# Substitutions in a nanobody against a bacterial YchJ-like protein

The site on this bacterial YchJ-like middle NTF2-like domain-containing protein posed a problem of mixed chemistry. Aromatic side chains lay among charged ones, next to a loop with exposed backbone groups, so a binder had to cover hydrophobic surface without leaving polar atoms unpaired.

The target sequence: MRCPCSSGLPYAECCGPVHDGARLAPTAEALMRSRYAAFALRRTDWLLASWDAATRPASIEPGDERWIGLEIEATEAGGPFDREGVVTFRASYVEDGERFVVHERSRFRRTDAWRYVDGVQLG

The starting nanobody: EVQLVESGGGLVQPGGSLTLSCAASGFTFSLVGMAWYRQAPGKKRELVAGISSNGRTRYMDSVKGRFTISRDNAKNSVYLQMNSLRAEDTAVYYCAREVVRGLGGGIERHWGQGTLVTVSS

Co-folded model of the target and the binder:
């Protein structure tokens, strides 16, 4: 099974080990890909666990959207030894037969692990 | 139109209890998560407790064991039972409906008008 994150790798060799806790995401981009895959697979447990505690929502309700692709446009820092990172991406989904694109600039912070902080939708 | 109406606030002594209620309308209540936030004078609004559509709960650390969030989908209502109240719990309490947009890049919150809780000896 290809990973939903559009890396081109099998899920078992990409986001699967991150979701299962066998491997930490080494970069902000890797965390972003793991979170996209979690949205696609409706893994809300991973979404909350990988969210910064200070910005985390009270809950996440799964939607009806079907995620069909992720394109990473840019990164700012977020490397293996950085403590902060930014990932800009486009993510596409289908809902009620119509195609939509999420265009977002997302901030990440690393303490013991990379976590999502917040983001801005770019229209 | 989303409407959230809080009630049950008031003046209470330290160690006392209050139950806050929030009546919701304008959306399918049973399908969304709900939360209570509070704002003390001069401070940021902060999450107190949340409850998912299927009843899973979360609490800020300082209220764990003292506060209980619950929901009644038949009455389109969410509640906050507050026990062992302390002076630092004094705040305006807001009921909220949260919508996570995109992949988390926009959390949209719909608020009620708030209900004042004052804990004073």
């Amino acid at each position: 099974m290809r990973c939903p994150c559009s890396s081109g790798l099998p899920y078992a060799e990409c986001c699967g080990p991150v979701h299962d806790g066998a491997r930490l995401a080494p970069t902000a981009e890797a965390l972003m890909r793991s979170r996209y895959a979690a949205f696609a697979l409706r893994r809300t447990d991973w979404l909350l666990a990988s969210w910064d505690a200070a910005t985390r929502p009270a809950s996440i309700e799964p939607g009806d959207e079907r995620w069909i692709g992720l394109e990473i446009e840019a990164t700012e820092a977020g490397g293996p030894f950085d403590r902060e990172g930014v990932v800009t991406f486009r993510a596409s989904y289908v809902e009620d037969g119509e195609r939509f694109v999420v265009h977002e600039r997302s901030r990440f912070r690393r303490t013991d692990a990379w976590r999502y902080v917040d983001g801005v939708q770019l229209g | 139109e989303v409407q959230l109406v809080e009630s049950g606030g008031g003046l209470v002594q330290p160690g006392g209890s209050l139950t806050l209620s929030c009546a919701a309308s304008g959306f399918t209540f049973s399908l969304v998560g709900m939360a209570w936030y509070r704002q003390a004078p001069g401070k940021k609004r902060e999450l107190v407790a949340g409850i998912s559509s299927n009843g899973r709960t979360r609490y800020m650390d300082s209220v764990k064991g003292r506060f209980t969030i619950s929901r009644d989908n038949a009455k389109n209502s969410v509640y906050l039972q507050m026990n062992s109240l302390r002076a630092e719990d004094t705040a305006v309490y807001y009921c909220a409906r949260e919508v996570v947009r995109g992949l988390g890049g926009g959390i949209e919150r719909h608020w009620g008008q708030g209900t004042l809780v004052t804990v004073s000896s």

Every structure and binding outcome described here was computed, not measured. Numbering runs sequentially along each chain and follows no antibody scheme.

## Step 1: Val32 to Ile and Gly104 to Phe

The binder's Val32, in CDR1, grazed target Glu61, while its Gly104, in CDR3, hydrogen-bonded through the backbone to target Tyr116. With both substituted, predicted engagement of the target waned sharply. No reliable pose emerged, and this pair alone could not show which change was responsible. The starting nanobody remained the working design.

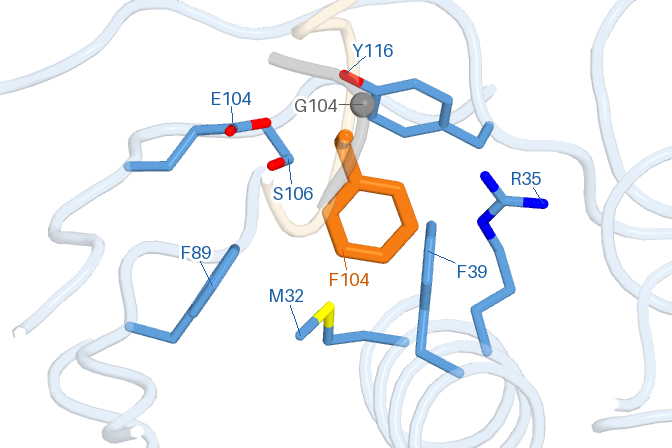
Gly104 to Phe near target Arg35, Phe39 and Tyr116, with the old residue gray, the new one orange and the target blue. Dashes in these pictures mark polar contacts in a single prediction; the text goes by what most predictions agree on, which may be fewer bonds.

## Step 2: Leu103 to Met and Gly104 to Phe

The same phenylalanine was paired with methionine in place of CDR3's Leu103, which rested against target Phe39, Trp67 and Phe89. This variant was expected to bind far less tightly than the working design. It could not be placed with confidence, and suspicion fell on the substitution shared with step 1.

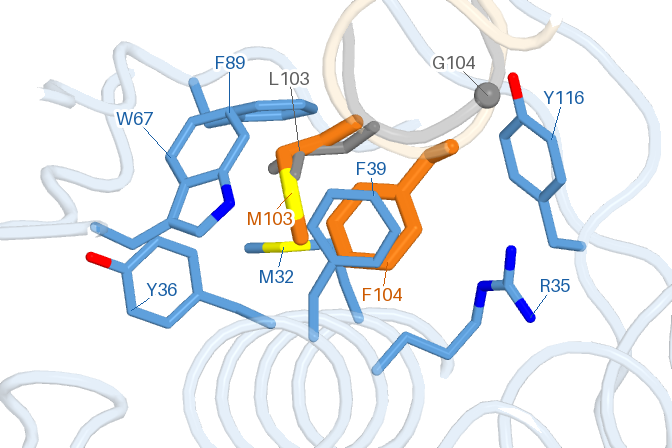
Leu103 to Met and Gly104 to Phe, with target Phe39, Trp67, Phe89 and Tyr116.

## Step 3: Leu103 to Gly

Glycine removed the binder side chain that met those aromatic rings. The predicted affinity declined. The nanobody adopted a different pose, with its Gly103 backbone hydrogen-bonded to target Arg35 and Glu104. These polar contacts apparently did not repay the lost hydrophobic packing.

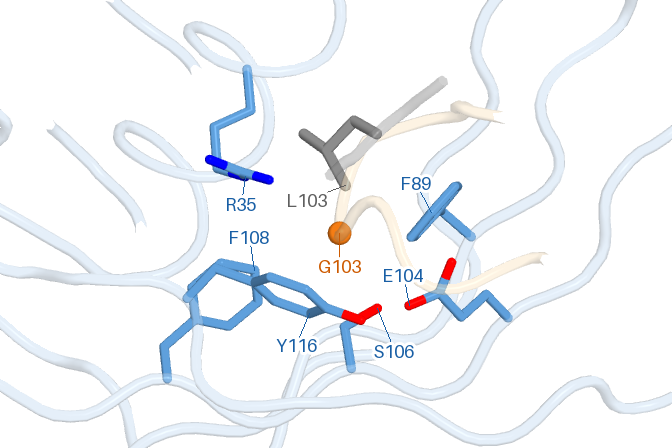
Leu103 to Gly near target Arg35, Phe89 and Glu104, with the old binder laid onto the new pose.

## Step 4: Gly104 to Tyr

Tyrosine replaced the binder's Gly104, the backbone partner of target Tyr116. The binder bearing it was predicted to underperform the working design by a wide margin. No dependable pose was found. The loop probably lacked room for a ring here, or needed backbone angles that glycine adopts most easily.

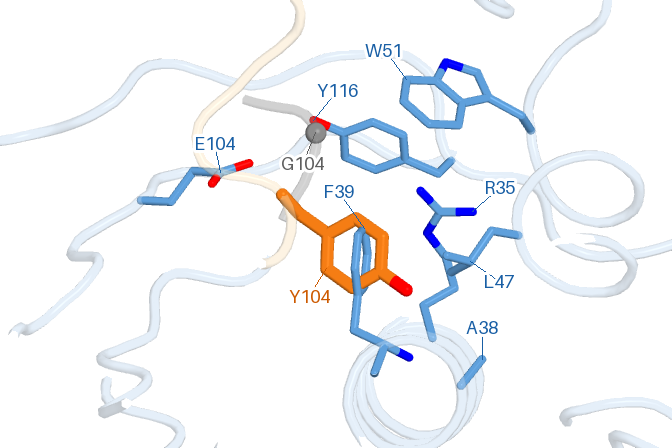
Gly104 to Tyr laid onto the earlier pose, near target Arg35, Phe39, Trp51 and Tyr116.

## Step 5: Val100 to Phe

Val100, in CDR3, sat against target Pro57. Compared with the working design, the binder carrying phenylalanine there showed a large loss of computed affinity. Its placement was uncertain, but as both residues are hydrophobic, size or shape was the likely difficulty.

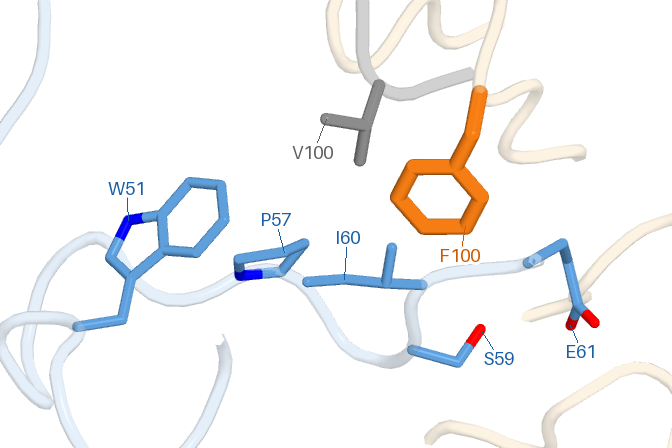
Val100 to Phe laid onto the earlier pose, beside target Trp51, Pro57 and Ile60.

## Step 6: Gly104 to Phe

Phenylalanine alone now replaced the CDR3 glycine that bonded to target Tyr116. Modelled engagement waned steeply, and no convincing complex formed. This substitution was therefore sufficient to account for steps 1 and 2, which said little about the binder's Ile32 or Met103.

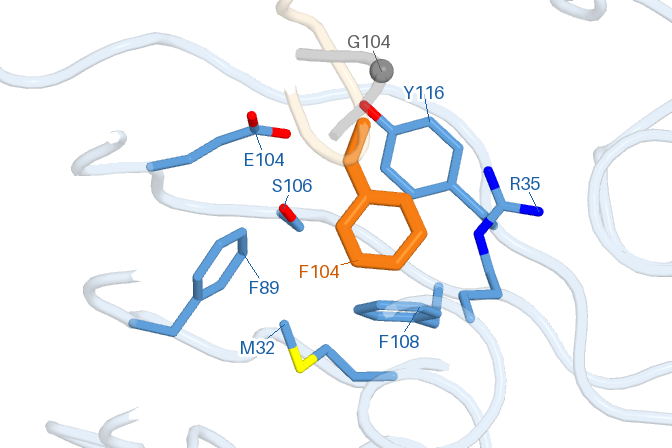
Gly104 to Phe among target Met32, Arg35, Phe89 and Tyr116.

## Step 7: Ile107 to Val

Ile107, in CDR3, lay against target Trp51 and Pro57, and valine shortened it by one carbon. The variant was expected to bind more tightly, and it became the working design. The binder's Val107 kept the Trp51 contact but lost Pro57 in this model, while its Val100 now reached Trp51 too. The smaller side chain may have let the loop settle closer around the indole ring.

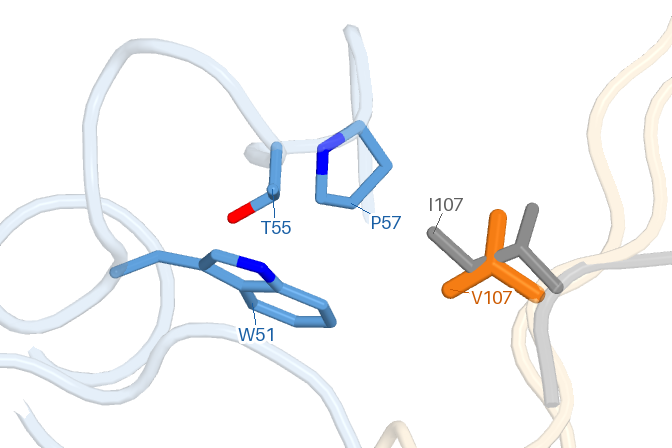
Ile107 to Val beside target Trp51, Thr55 and Pro57.

## Step 8: Leu103 to Gly

With Val107 in place, the binder again gave up the leucine that contacted target Phe39, Trp67 and Phe89. Predicted affinity declined severely, this time without a credible pose. As in step 3, the loop seemed to have lost a hydrophobic anchor with nothing to replace it.

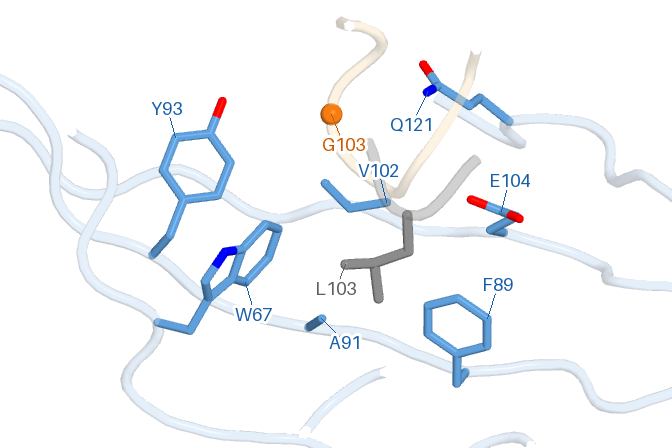
Leu103 to Gly laid onto the earlier pose, near target Trp67, Phe89 and Val102.

## Step 9: Gly50 to Arg

Gly50, in CDR2, made only glancing contact with target Ala58. The binder bearing arginine there fell far short of the working design in the prediction. There was no trustworthy pose to inspect, but a long, charged side chain may have been hard to fit so near the target loop.

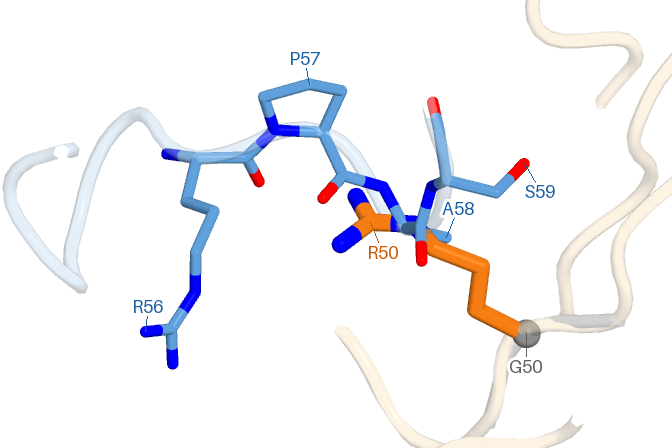
Gly50 to Arg laid onto the earlier pose, facing target Arg56, Pro57, Ala58 and Ser59.

## Step 10: Arg58 to Tyr

The binder's Arg58, in CDR2, hydrogen-bonded to the backbone of target Pro57 and Ala58, but lay close to the like charge of target Arg56. Compared with the working design, the tyrosine variant showed essentially no change in predicted affinity and was not kept. Its ring leaned on Arg56, so new packing and relief of repulsion may have roughly offset the lost hydrogen bonds.

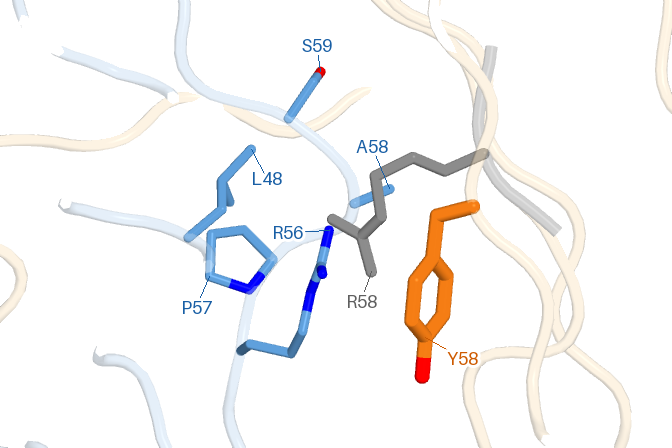
Arg58 to Tyr beside target Arg56, Pro57 and Ala58.

## Step 11: Val32 to Thr and Ser52 to Gly

Val32 in CDR1 skimmed target Glu61, and Ser52 in CDR2 skimmed target Ser59 and Glu61. With both replaced, predicted engagement persisted about unchanged, and neither substitution was carried forward. The new residues made equally faint contact, suggesting that these side chains contributed little.

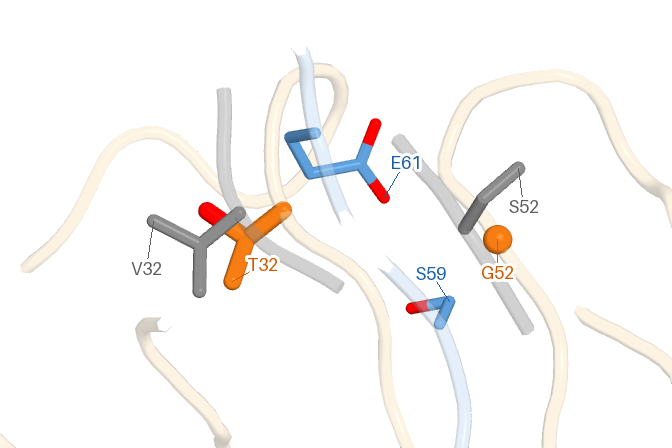
Val32 to Thr and Ser52 to Gly near target Ser59 and Glu61.

## Step 12: Leu103 to Gly and Gly106 to Ile

This pair took CDR3's Leu103 away from the target's aromatic cluster and added a side chain at its Gly106, which only brushed target Gln121. The variant was expected to bind more tightly than the working design, and both substitutions were kept.

The new Ile106 packed along target Glu104, Gly119, Val120 and Gln121, and the binder's Val100 gained target Phe39. The backbone hydrogen bonds also rearranged. Binder Gly103 bonded to target Glu104, binder Gly104 exchanged target Tyr116 for Arg35 and Glu104, and binder Gly105 released Glu104 while keeping Tyr116.

Only Ile106 distinguished this variant from that of step 8, so it earned the credit for the rescue. It probably supplied a replacement anchor, though it was never tried alongside the binder's Leu103.

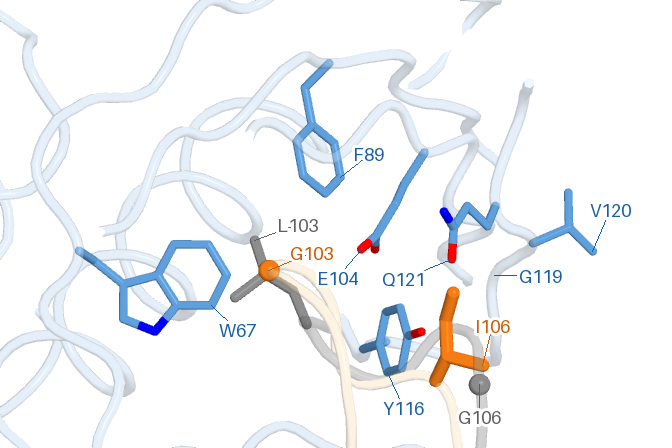
Leu103 to Gly and Gly106 to Ile, with target Trp67, Phe89, Glu104, Val120 and Gln121.

## Step 13: Gly104 to Glu and Arg109 to Gly

In CDR3, the Gly104 backbone now bonded to target Arg35 and Glu104, and Arg109 bonded to the backbone of target Thr55. For the double variant, computed affinity declined sharply, leaving no reliable pose. A carboxylate near target Glu104, the missing arginine bond, or both could have been responsible.

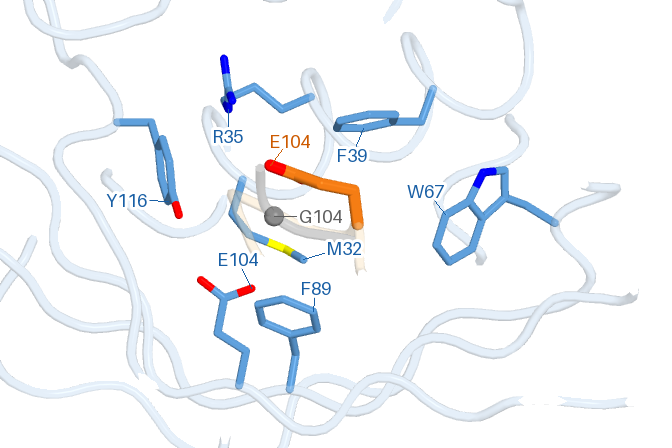
Gly104 to Glu near target Arg35, Phe39, Glu104 and Tyr116.

## Step 14: Gly104 to Thr

Threonine put a small, branched side chain at the same binder position, facing target Arg35 and Glu104. The binder bearing it was predicted to underperform the working design. Its Thr104 nestled against target Phe89, Val102 and Glu104, but the backbone bonded to target Tyr116 instead of its former partners. The binder's Arg58 also gained contact with target Leu48 and lost its bond to target Pro57. The added packing apparently counted for less than the geometry glycine allowed.

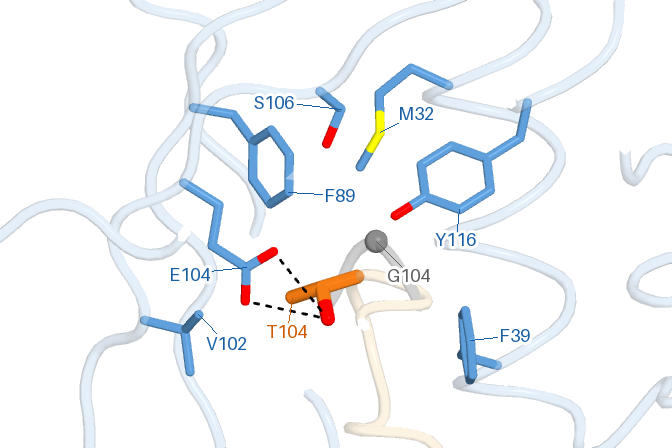
Gly104 to Thr among target Phe89, Val102, Glu104 and Tyr116.

## Step 15: Gly105 to Asp

Gly105, in CDR3, hydrogen-bonded through its backbone to target Tyr116. Relative to the working design, the aspartate variant showed a large loss of predicted affinity. Without a secure pose, crowding, backbone strain and repulsion from target Glu104 all remained plausible causes.

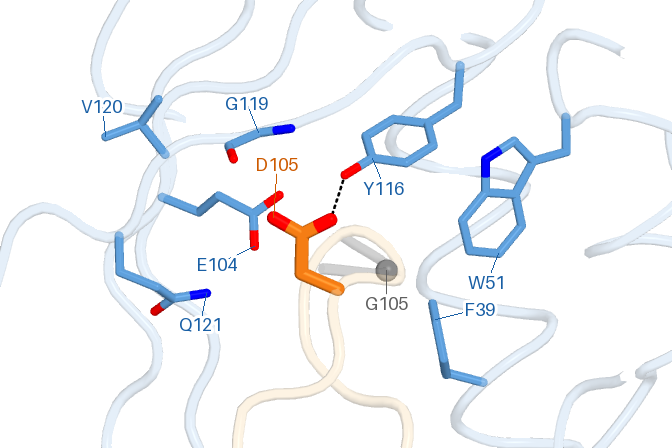
Gly105 to Asp near target Glu104, Tyr116 and Gly119.

## Step 16: Ile51 to Leu and Val107 to Tyr

Ile51 in CDR2 scarcely reached target Ser59, whereas Val107 in CDR3 by now contacted both target Trp51 and Pro57. Predicted engagement by the double variant waned greatly, and its pose was unresolved. Tyrosine's bulk was the likelier cause, given step 7, but neither substitution was tested alone.

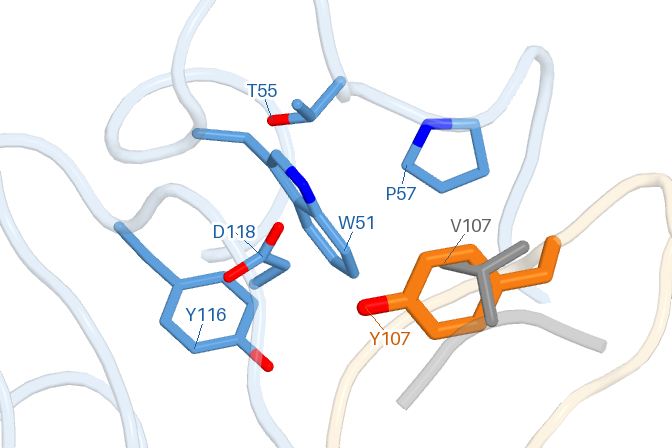
Val107 to Tyr laid onto the earlier pose, beside target Trp51, Thr55 and Pro57.

## Step 17: Arg58 to Ser

The binder's Arg58 still bonded to the backbone of target Pro57 and Ala58, close to target Arg56. The serine variant was expected to bind more tightly and became the working design. Serine made only marginal contact with Ala58, so new contacts did not explain the gain. Relief of charge repulsion may have helped, but tyrosine had removed the charge without benefit, suggesting that small size mattered too.

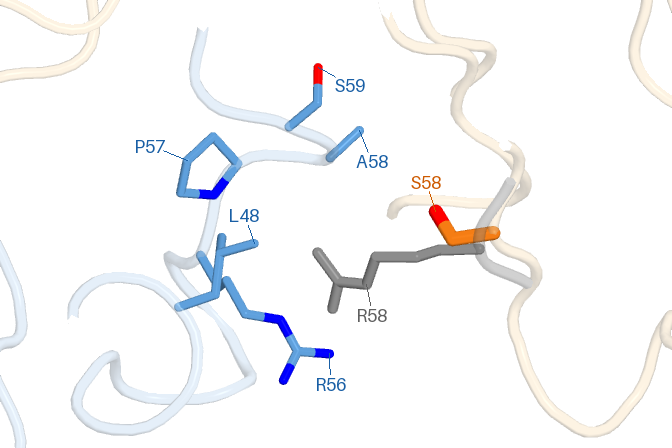
Arg58 to Ser beside target Arg56, Pro57 and Ala58.

## Arg58 to Ser, Leu103 to Gly, Gly106 to Ile and Ile107 to Val together

The best design of the series carried these four substitutions. It was predicted to bind far better than the starting nanobody, and its interface was modelled with confidence.

Its sequence: EVQLVESGGGLVQPGGSLTLSCAASGFTFSLVGMAWYRQAPGKKRELVAGISSNGRTSYMDSVKGRFTISRDNAKNSVYLQMNSLRAEDTAVYYCAREVVRGGGGIVERHWGQGTLVTVSS

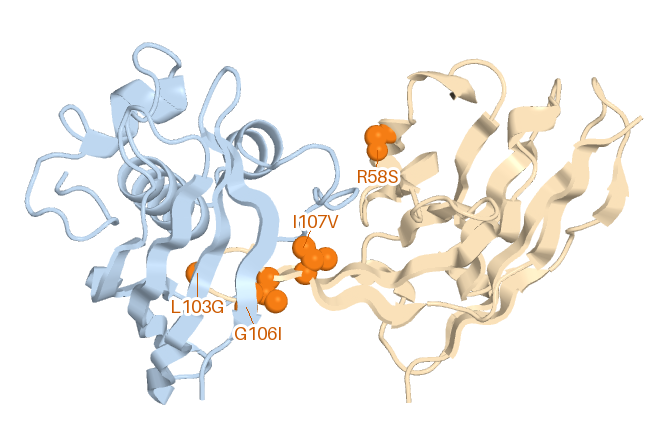
The whole final complex, with the target pale blue, the binder pale orange and the side chains that differ from the start as orange spheres.

## What this target wants from a binder

The predictions favored an interface carried mainly by CDR3, combining aliphatic side chains with bare backbone. Valine suited binder position 100, against target Phe39, Trp51, Pro57 and Ile60, and position 107, against Trp51 and Pro57. Isoleucine at binder position 106 covered the target strand from Gly119 to Gln121. Between them, glycines at 103 to 105 offered backbone hydrogen bonds to target Arg35, Glu104 and Tyr116.

Around this core, the binder's Gly33 and Ser53 bonded to target Glu61, and its framework Leu47 lay against target Ala58. Its Glu98 and Arg109 bonded to the target backbone at Ala58 and Thr55, respectively. None of these supporting residues was varied alone. At binder position 58, near target Arg56, a small, neutral residue fared best.

The predictions argued against every replacement tried for binder Gly104, and against aspartate at 105, arginine at 50, and an aromatic ring at 100 or, less certainly, 107. They favored giving up the binder's Leu103 only when Ile106 supplied hydrophobic packing in its stead.